Client: The target is a cytochrome P460 domain-containing protein from Pseudomonadota: MPYFRTGLVVLVTLLMSYPTVAQDTPPSEGSALFQWLKSGSYKEWVHESKAHKSAGPHPSAVIAYLNDSLNESLNSGAATHPAGSAAVKELFNPSGELSGWAVSIKTQEDSAAGNGWYWYEILGTEENSRVVADGNGVPLCFGCHTPGNDFVLIPHPLK

The starting minibinder is: QKLSEKDAKKMMESLKSLVQILVKEIKEDDLDDDFQEFIRNYIRYIAQQVDIEKVIEFMEEVFEDFENEGEDIETIEEAIEEIVEIFLELGNQ

Predicted structure:
Amino acid sequence: MPYFRTGLVVLVTLLMSYPTVAQDTPPSEGSALFQWLKSGSYKEWVHESKAHKSAGPHPSAVIAYLNDSLNESLNSGAATHPAGSAAVKELFNPSGELSGWAVSIKTQEDSAAGNGWYWYEILGTEENSRVVADGNGVPLCFGCHTPGNDFVLIPHPLK
Amino acid sequence: QKLSEKDAKKMMESLKSLVQILVKEIKEDDLDDDFQEFIRNYIRYIAQQVDIEKVIEFMEEVFEDFENEGEDIETIEEAIEEIVEIFLELGNQ
Repeated sequence: MPYFRTGLVVLVTLLMSYPTVAQDTPPSEGSALFQWLKSGSYKEWVHESKAHKSAGPHPSAVIAYLNDSLNESLNSGAATHPAGSAAVKELFNPSGELSGWAVSIKTQEDSAAGNGWYWYEILGTEENSRVVADGNGVPLCFGCHTPGNDFVLIPHPLK
Repeated sequence: QKLSEKDAKKMMESLKSLVQILVKEIKEDDLDDDFQEFIRNYIRYIAQQVDIEKVIEFMEEVFEDFENEGEDIETIEEAIEEIVEIFLELGNQ
């Protein structure tokens, strides 16, 4: 009996020694993010019901996905979003096929005039596809996003 | 729809970043089709908010900024011409 209880405590302790990584916050690094996107890790997030034409510079059609942190922040009417807030846009070509991703991740609570957001955009679904943004405070990205609610242009509530 | 004048100006000023990328791409290699399509969509979005006359005025400032930073004049001109040509094409639609 003592060895079974001692073994159970060790097993519980080992399980507790692994930190639980927040799955709602994507990695803010281009190589890890691409693998995270390719695996479909965002697919359970609340999202738009169907692809629609983007008002902005993204290709033909998009579907926006919001993690819980960003969705709750937008629902509350917050003027700024907490660190860990994230959006993923799936990008579709005219044939309706997935043709890339655009990602924004709030890496700190202070927006710092756009520098508090990590921006990533890839124009394809292969590892060697054209990457047009990969970094914090990419002026190409936050310049167009300036009119958004703390740089978020996605209409809310989602449809 | 139409942004405030302040927001539209900030959106236009992001074109400096596009020029910076184009200067690099021209110097190193030819632009690929995917990136050219991205550039067209980028400019289409800005063209909804800002008149080409204001864009040309801003490109003169951008030209001077990159020239003062030591960039090759011909490369700066090529990058700016690419952007302005796309604005003009969209205005004919």

Consultant: All structures and effects on binding here are computed predictions, with nothing measured.

Client: If the binder carries Glu25Gln + Arg44Glu, does binding suffer?

Consultant: No, it is predicted to hold steady. Position 25, in the first helix, loses its salt bridge to target Arg130, but binder Asp30 forms one, perhaps compensating. Position 44 has no stable target contact either way. The starting design remains our template.

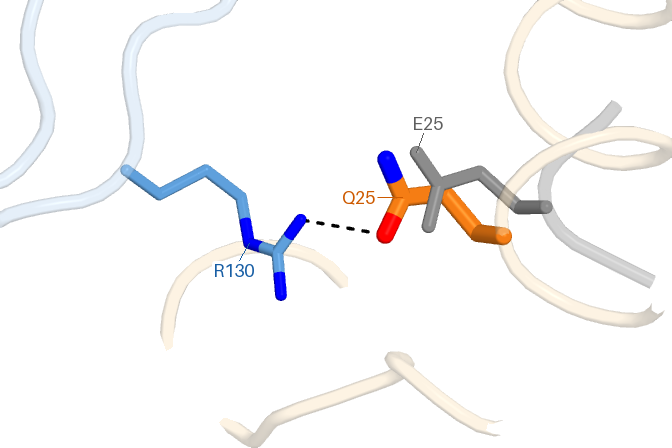
Glu25Gln beside target Arg130, with the old side chain gray, the new one orange and target residues blue. These views use one predicted model apiece and draw its polar contacts as dashes; the description keeps to bonds found in a majority of the models.

Client: Does Leu18Ile + Arg44Glu improve binding?

Consultant: No, the prediction is roughly neutral, so the template stays. Isoleucine rests against target Leu140 as leucine does, suggesting either hydrophobic shape fits, though binder Ser17 loses target Pro139.

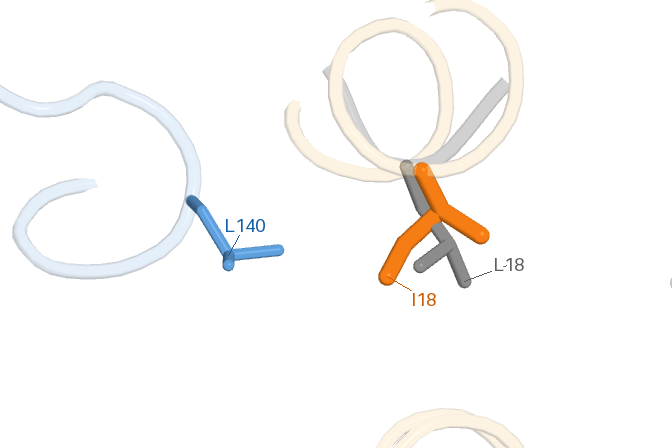
Leu18Ile beside target Leu140.

Client: Is Leu22Asn better, worse or a tie?

Consultant: Worse, as predicted. Neither residue steadily touches the target, yet binder Met11 loses target Cys144. A polar replacement may disturb the binder's own packing around its first helix.

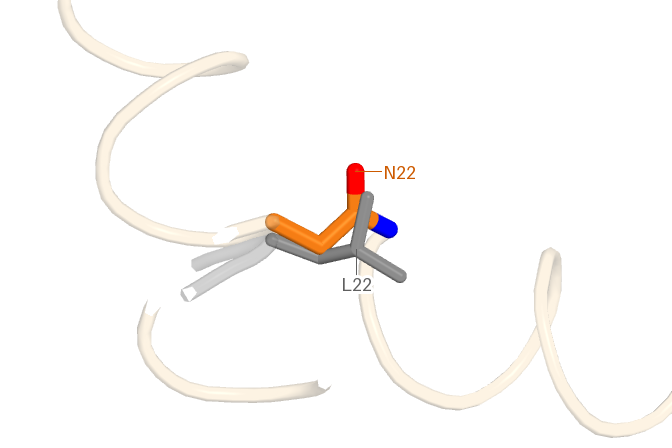
Leu22Asn, with no target residue near enough to draw.

Client: Would Phe38Asp + Tyr45Arg hurt binding?

Consultant: Yes, it is predicted to suffer badly, and no reliable bound arrangement emerges. In the template's second helix, Phe38 covers target Leu123, Val132 and Leu140, while Tyr45 covers target Ala55, Gly56, Pro57 and Cys144. Charges probably suit these largely nonpolar surfaces poorly, but the blame can't be divided.

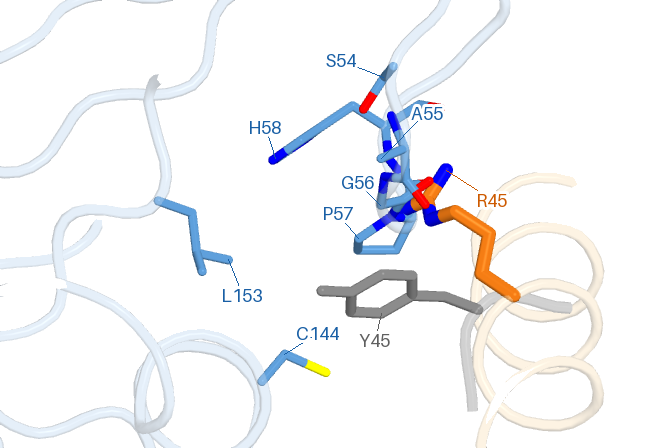
Tyr45Arg overlaid on the template's pose, near target Ala55, Gly56, Pro57 and Cys144.

Client: Does Phe35Gln help?

Consultant: No, it makes predicted binding worse. The second-helix phenylalanine lies against target Arg130 and Val132. Glutamine keeps Arg130 and hydrogen-bonds to it, but gives up Val132. The bond apparently can't replace the ring's hydrophobic contact.

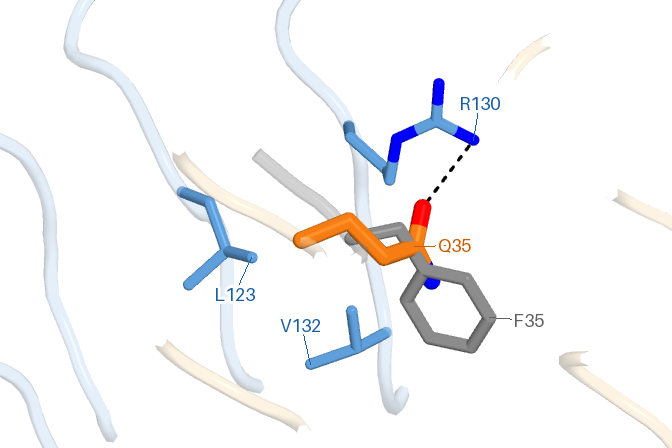
Phe35Gln among target Leu123, Arg130 and Val132.

Client: How would you rate Leu18Ala + Tyr42Met?

Consultant: A predicted tie, leaving the template unchanged. Alanine only grazes target Leu140. Methionine keeps target Leu140 and Cys144, but loses tyrosine's contact with Pro57 and its hydrogen bond to the Leu140 backbone. Binder Ser14 gains backbone hydrogen bonds to target Pro139 and Gly143, which may offset that.

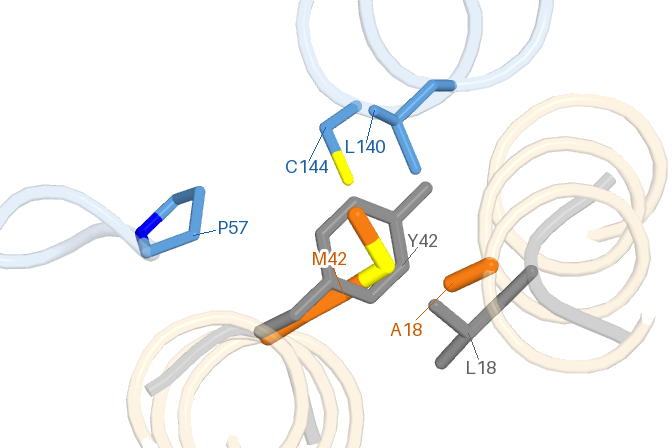
Tyr42Met and Leu18Ala near target Pro57, Leu140 and Cys144.

Client: With Leu3Tyr + Ser14Ile, does binding suffer?

Consultant: Yes, it is expected to. Position 3, in the opening loop, lets go of target Pro147. Ile14 still meets target Gly143, but binder Asp7 and Met11 lose target Pro147 and Cys144, respectively. Either larger side chain might unseat this end of the binder.

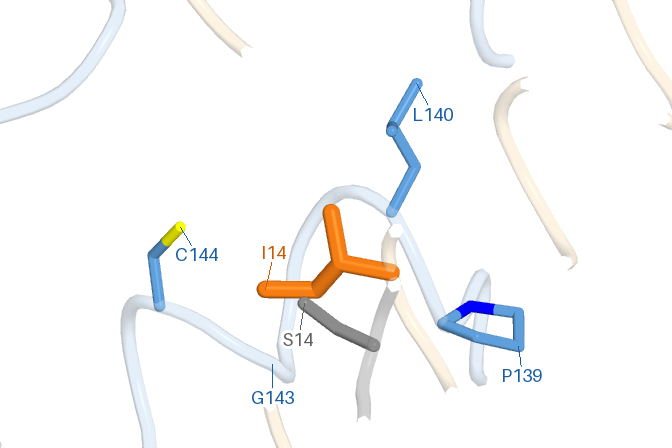
Ser14Ile near target Pro139, Leu140, Gly143 and Cys144.

Client: Does Ile21Leu improve binding?

Consultant: Yes, by prediction, and it becomes the template. Isoleucine in the first helix only brushes target Leu140, whereas leucine settles against target Val132. Branching farther from the backbone probably helps it reach that strand. Binder Asp30 also gains a salt bridge to target Arg130.

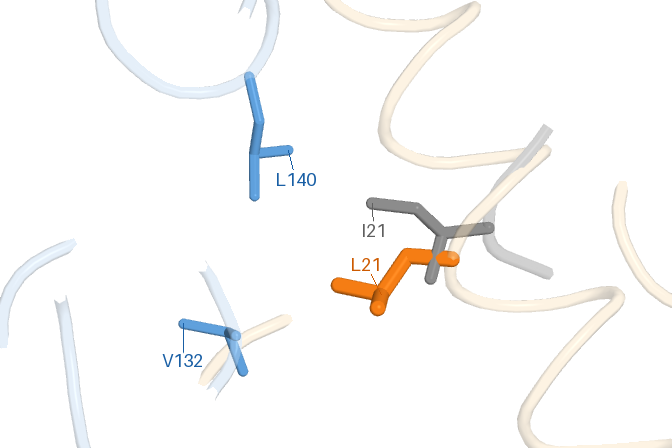
Ile21Leu near target Val132 and Leu140.

Client: Better, worse or tie for Leu21Ile + Asn41Asp?

Consultant: Predicted worse. Restoring isoleucine trades target Val132 for Leu140. In the second helix, Asn41 sits against target Pro57, while aspartate just skims Pro57 and Pro59. The reversal alone could explain the decline, so aspartate's share is uncertain.

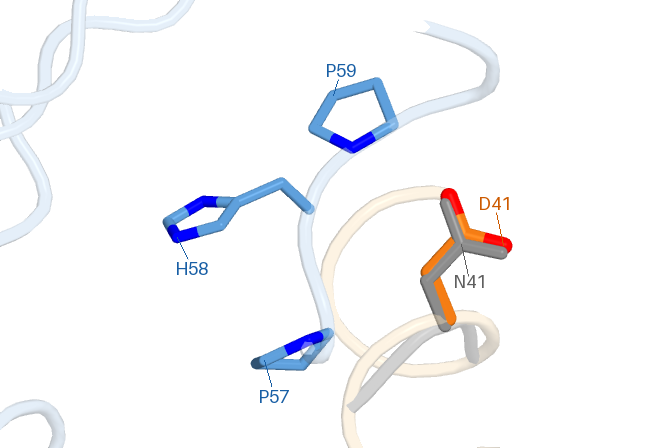
Asn41Asp beside target Pro57, His58 and Pro59.

Client: If we make Asp34Gln + Tyr45Leu, does binding suffer?

Consultant: No, it is actually predicted to improve, and both mutations join the template. Asp34 hardly reaches target Leu123. The longer, neutral glutamine contacts target Leu123 and Pro59 and hydrogen-bonds to the side chain and backbone of Ser99. Leu45 keeps only target Gly56 and Pro57, while binder Glu37 gains target Pro59 and a bond to the Ser60 backbone. The second helix seems better seated, though neither mutation can be credited alone.

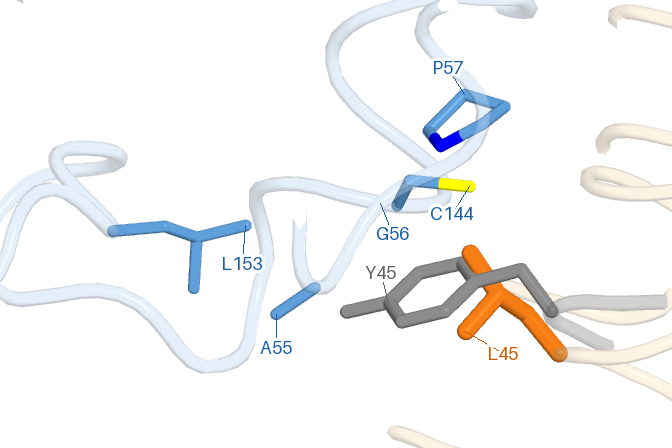
Tyr45Leu near target Ala55, Gly56, Pro57 and Cys144.

Client: Does Leu3Phe + Met11Leu strengthen binding?

Consultant: Yes, in the prediction, so both enter the template. Phe3 keeps target Pro147, and aromatic rings often sit well on proline. Leu11 adds target Gly143 to methionine's Cys144 contact, and binder Leu45 shifts from target Gly56 and Pro57 to Cys144. Together they may fit this target helix more snugly.

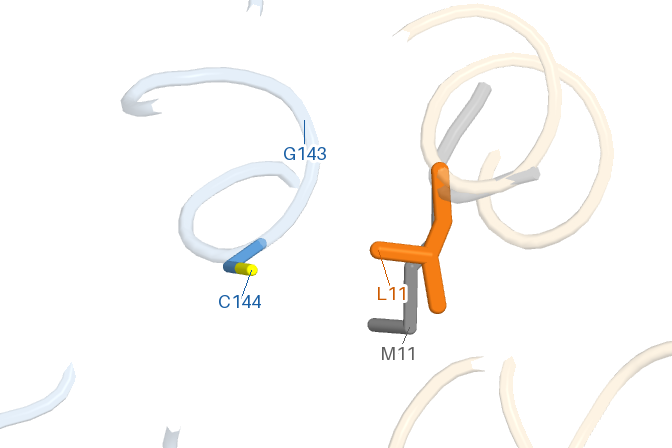
Met11Leu beside target Gly143 and Cys144.

Client: What is the verdict on Leu45Trp?

Consultant: Far worse in the prediction. Tryptophan keeps target Cys144, adds Gly56 and Pro57, and hydrogen-bonds to the Ala55 backbone. However, binder Leu11 loses target Gly143 and Cys144, and binder Gln34 loses target Pro59. The large ring probably gains its contacts by displacing other parts of the binder.

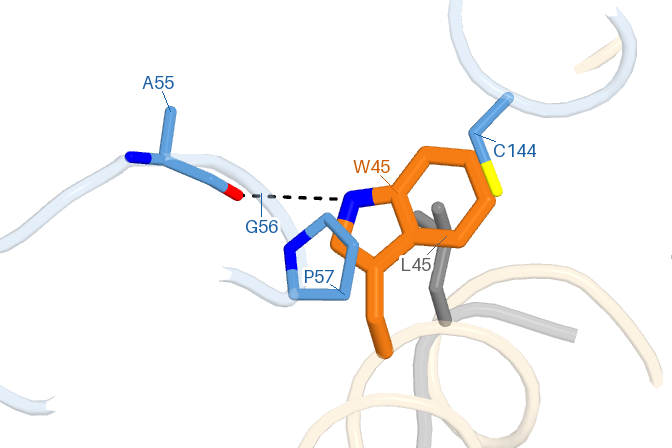
Leu45Trp near target Ala55, Gly56, Pro57 and Cys144.

Client: Would binding suffer with Lys10Asn + Ser14Ala?

Consultant: Yes, the predicted drop is large. In the first helix, Asn10 hydrogen-bonds to target Thr146, which lysine only brushes. Position 14 stays marginally in touch with target Pro139, Leu140 and Gly143, and binder Leu45 swaps target Cys144 for Gly56. These small changes don't explain such a loss.

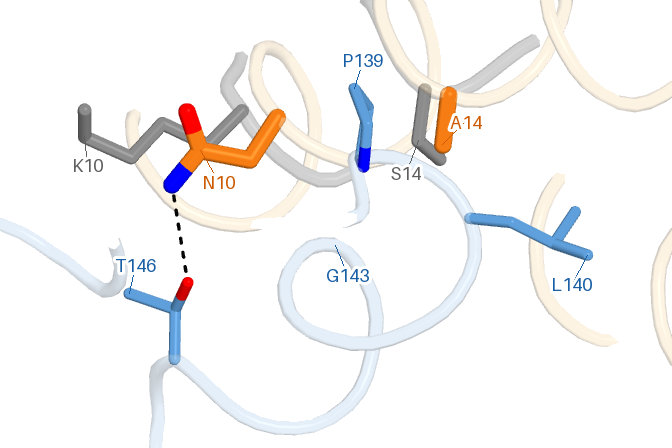
Ser14Ala and Lys10Asn near target Pro139, Leu140, Gly143 and Thr146.

Client: Does Tyr42Lys + Leu45Trp improve binding?

Consultant: No, predicted binding is much worse. Lysine retains tyrosine's contacts with target Pro57, Leu140 and Cys144, including the backbone hydrogen bond. Trp45 again reaches target Ala55, while binder Leu11 loses target Gly143 and binder Gln34 loses target Pro59. Tryptophan alone already fares badly, so lysine's effect is unclear.

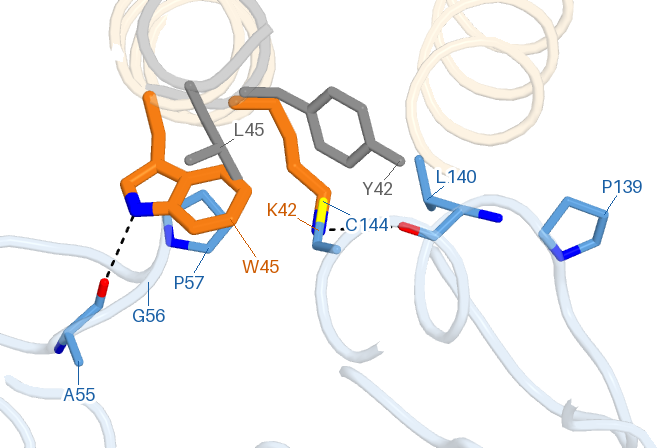
Tyr42Lys and Leu45Trp near target Ala55, Pro57, Leu140 and Cys144.

Client: Is Glu25Gln + Asn41Ala better, worse or level?

Consultant: It is computed to be worse. Gln25 touches target Arg130 without the salt bridge, and Ala41 touches target Pro57 without asparagine's hydrogen bond to its backbone. Binder Gln34 and Glu37 both lose target Pro59, so the second helix may be less firmly anchored.

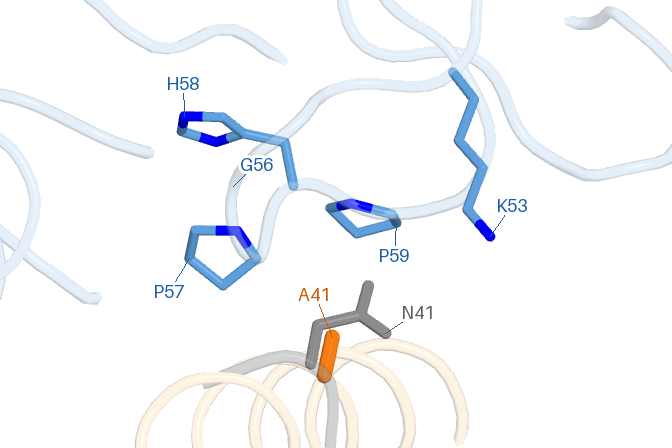
Asn41Ala near target Gly56, Pro57, His58 and Pro59.

Client: And does binding suffer with Ser14Ala + Glu25Gln?

Consultant: Yes, that is the prediction. Ala14 slips away from target Gly143, position 25 again loses its salt bridge to target Arg130, and binder Gln34 loses target Pro59. Glu25Gln is tolerated alongside Arg44Glu in the starting design, which casts suspicion on alanine, but the template has changed and neither is tested alone.

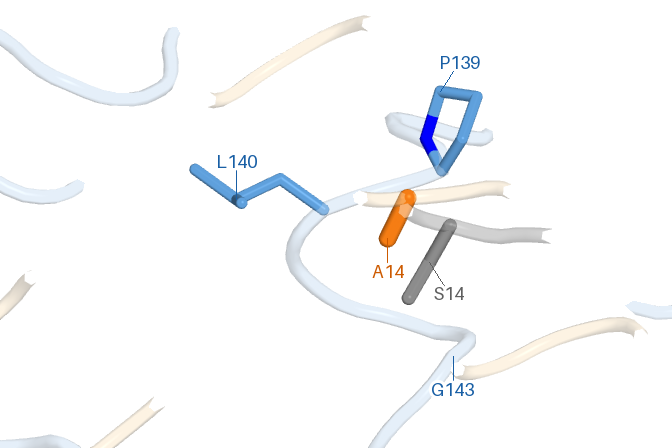
Ser14Ala near target Pro139, Leu140 and Gly143.

Client: Which candidate is best overall?

Consultant: The one carrying Leu3Phe + Met11Leu + Ile21Leu + Asp34Gln + Tyr45Leu. It is predicted to bind far better than the starting design, with a confidently modelled interface: QKFSEKDAKKLMESLKSLVQLLVKEIKEDDLDDQFQEFIRNYIRLIAQQVDIEKVIEFMEEVFEDFENEGEDIETIEEAIEEIVEIFLELGNQ

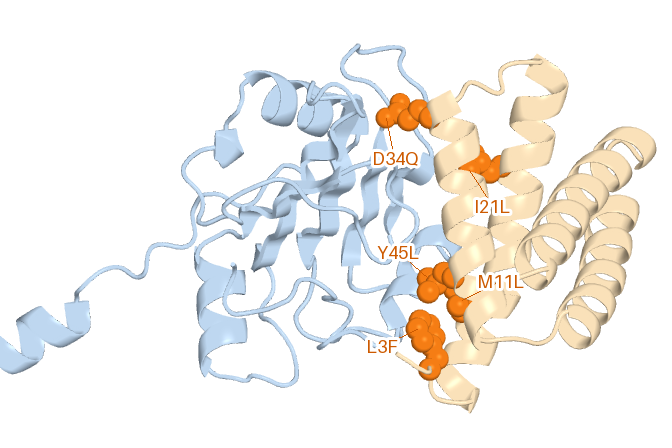
The whole final complex, with the target pale blue, the binder pale orange and the mutated side chains as orange spheres.

Client: What does this target want from a binder?

Consultant: The predictions favor a hydrophobic center. Binder Leu18, Leu21, Phe35, Phe38 and Tyr42 cover target Pro57, Leu123, Val132 and Leu140, while binder Phe3, Leu11 and Leu45 hold the stretch from target Gly143 to Pro147. Positions 18 and 42 tolerate some change, but 21 prefers leucine to isoleucine.

Around that center, they favor polar partners: binder Gln34, Glu37 and Asn41 hydrogen-bonding to target Ser99, Ser60 and Pro57, respectively, and acidic residues at binder positions 25, 30 and 32 facing target Arg130.

They disfavor tryptophan at binder position 45, glutamine at 35, asparagine at 22, and charges at 38 and 45 together. Keeping Ser14 looks prudent, though the evidence comes only from paired mutations. A new hydrogen bond is no guarantee of better predicted binding, especially when it costs packing elsewhere.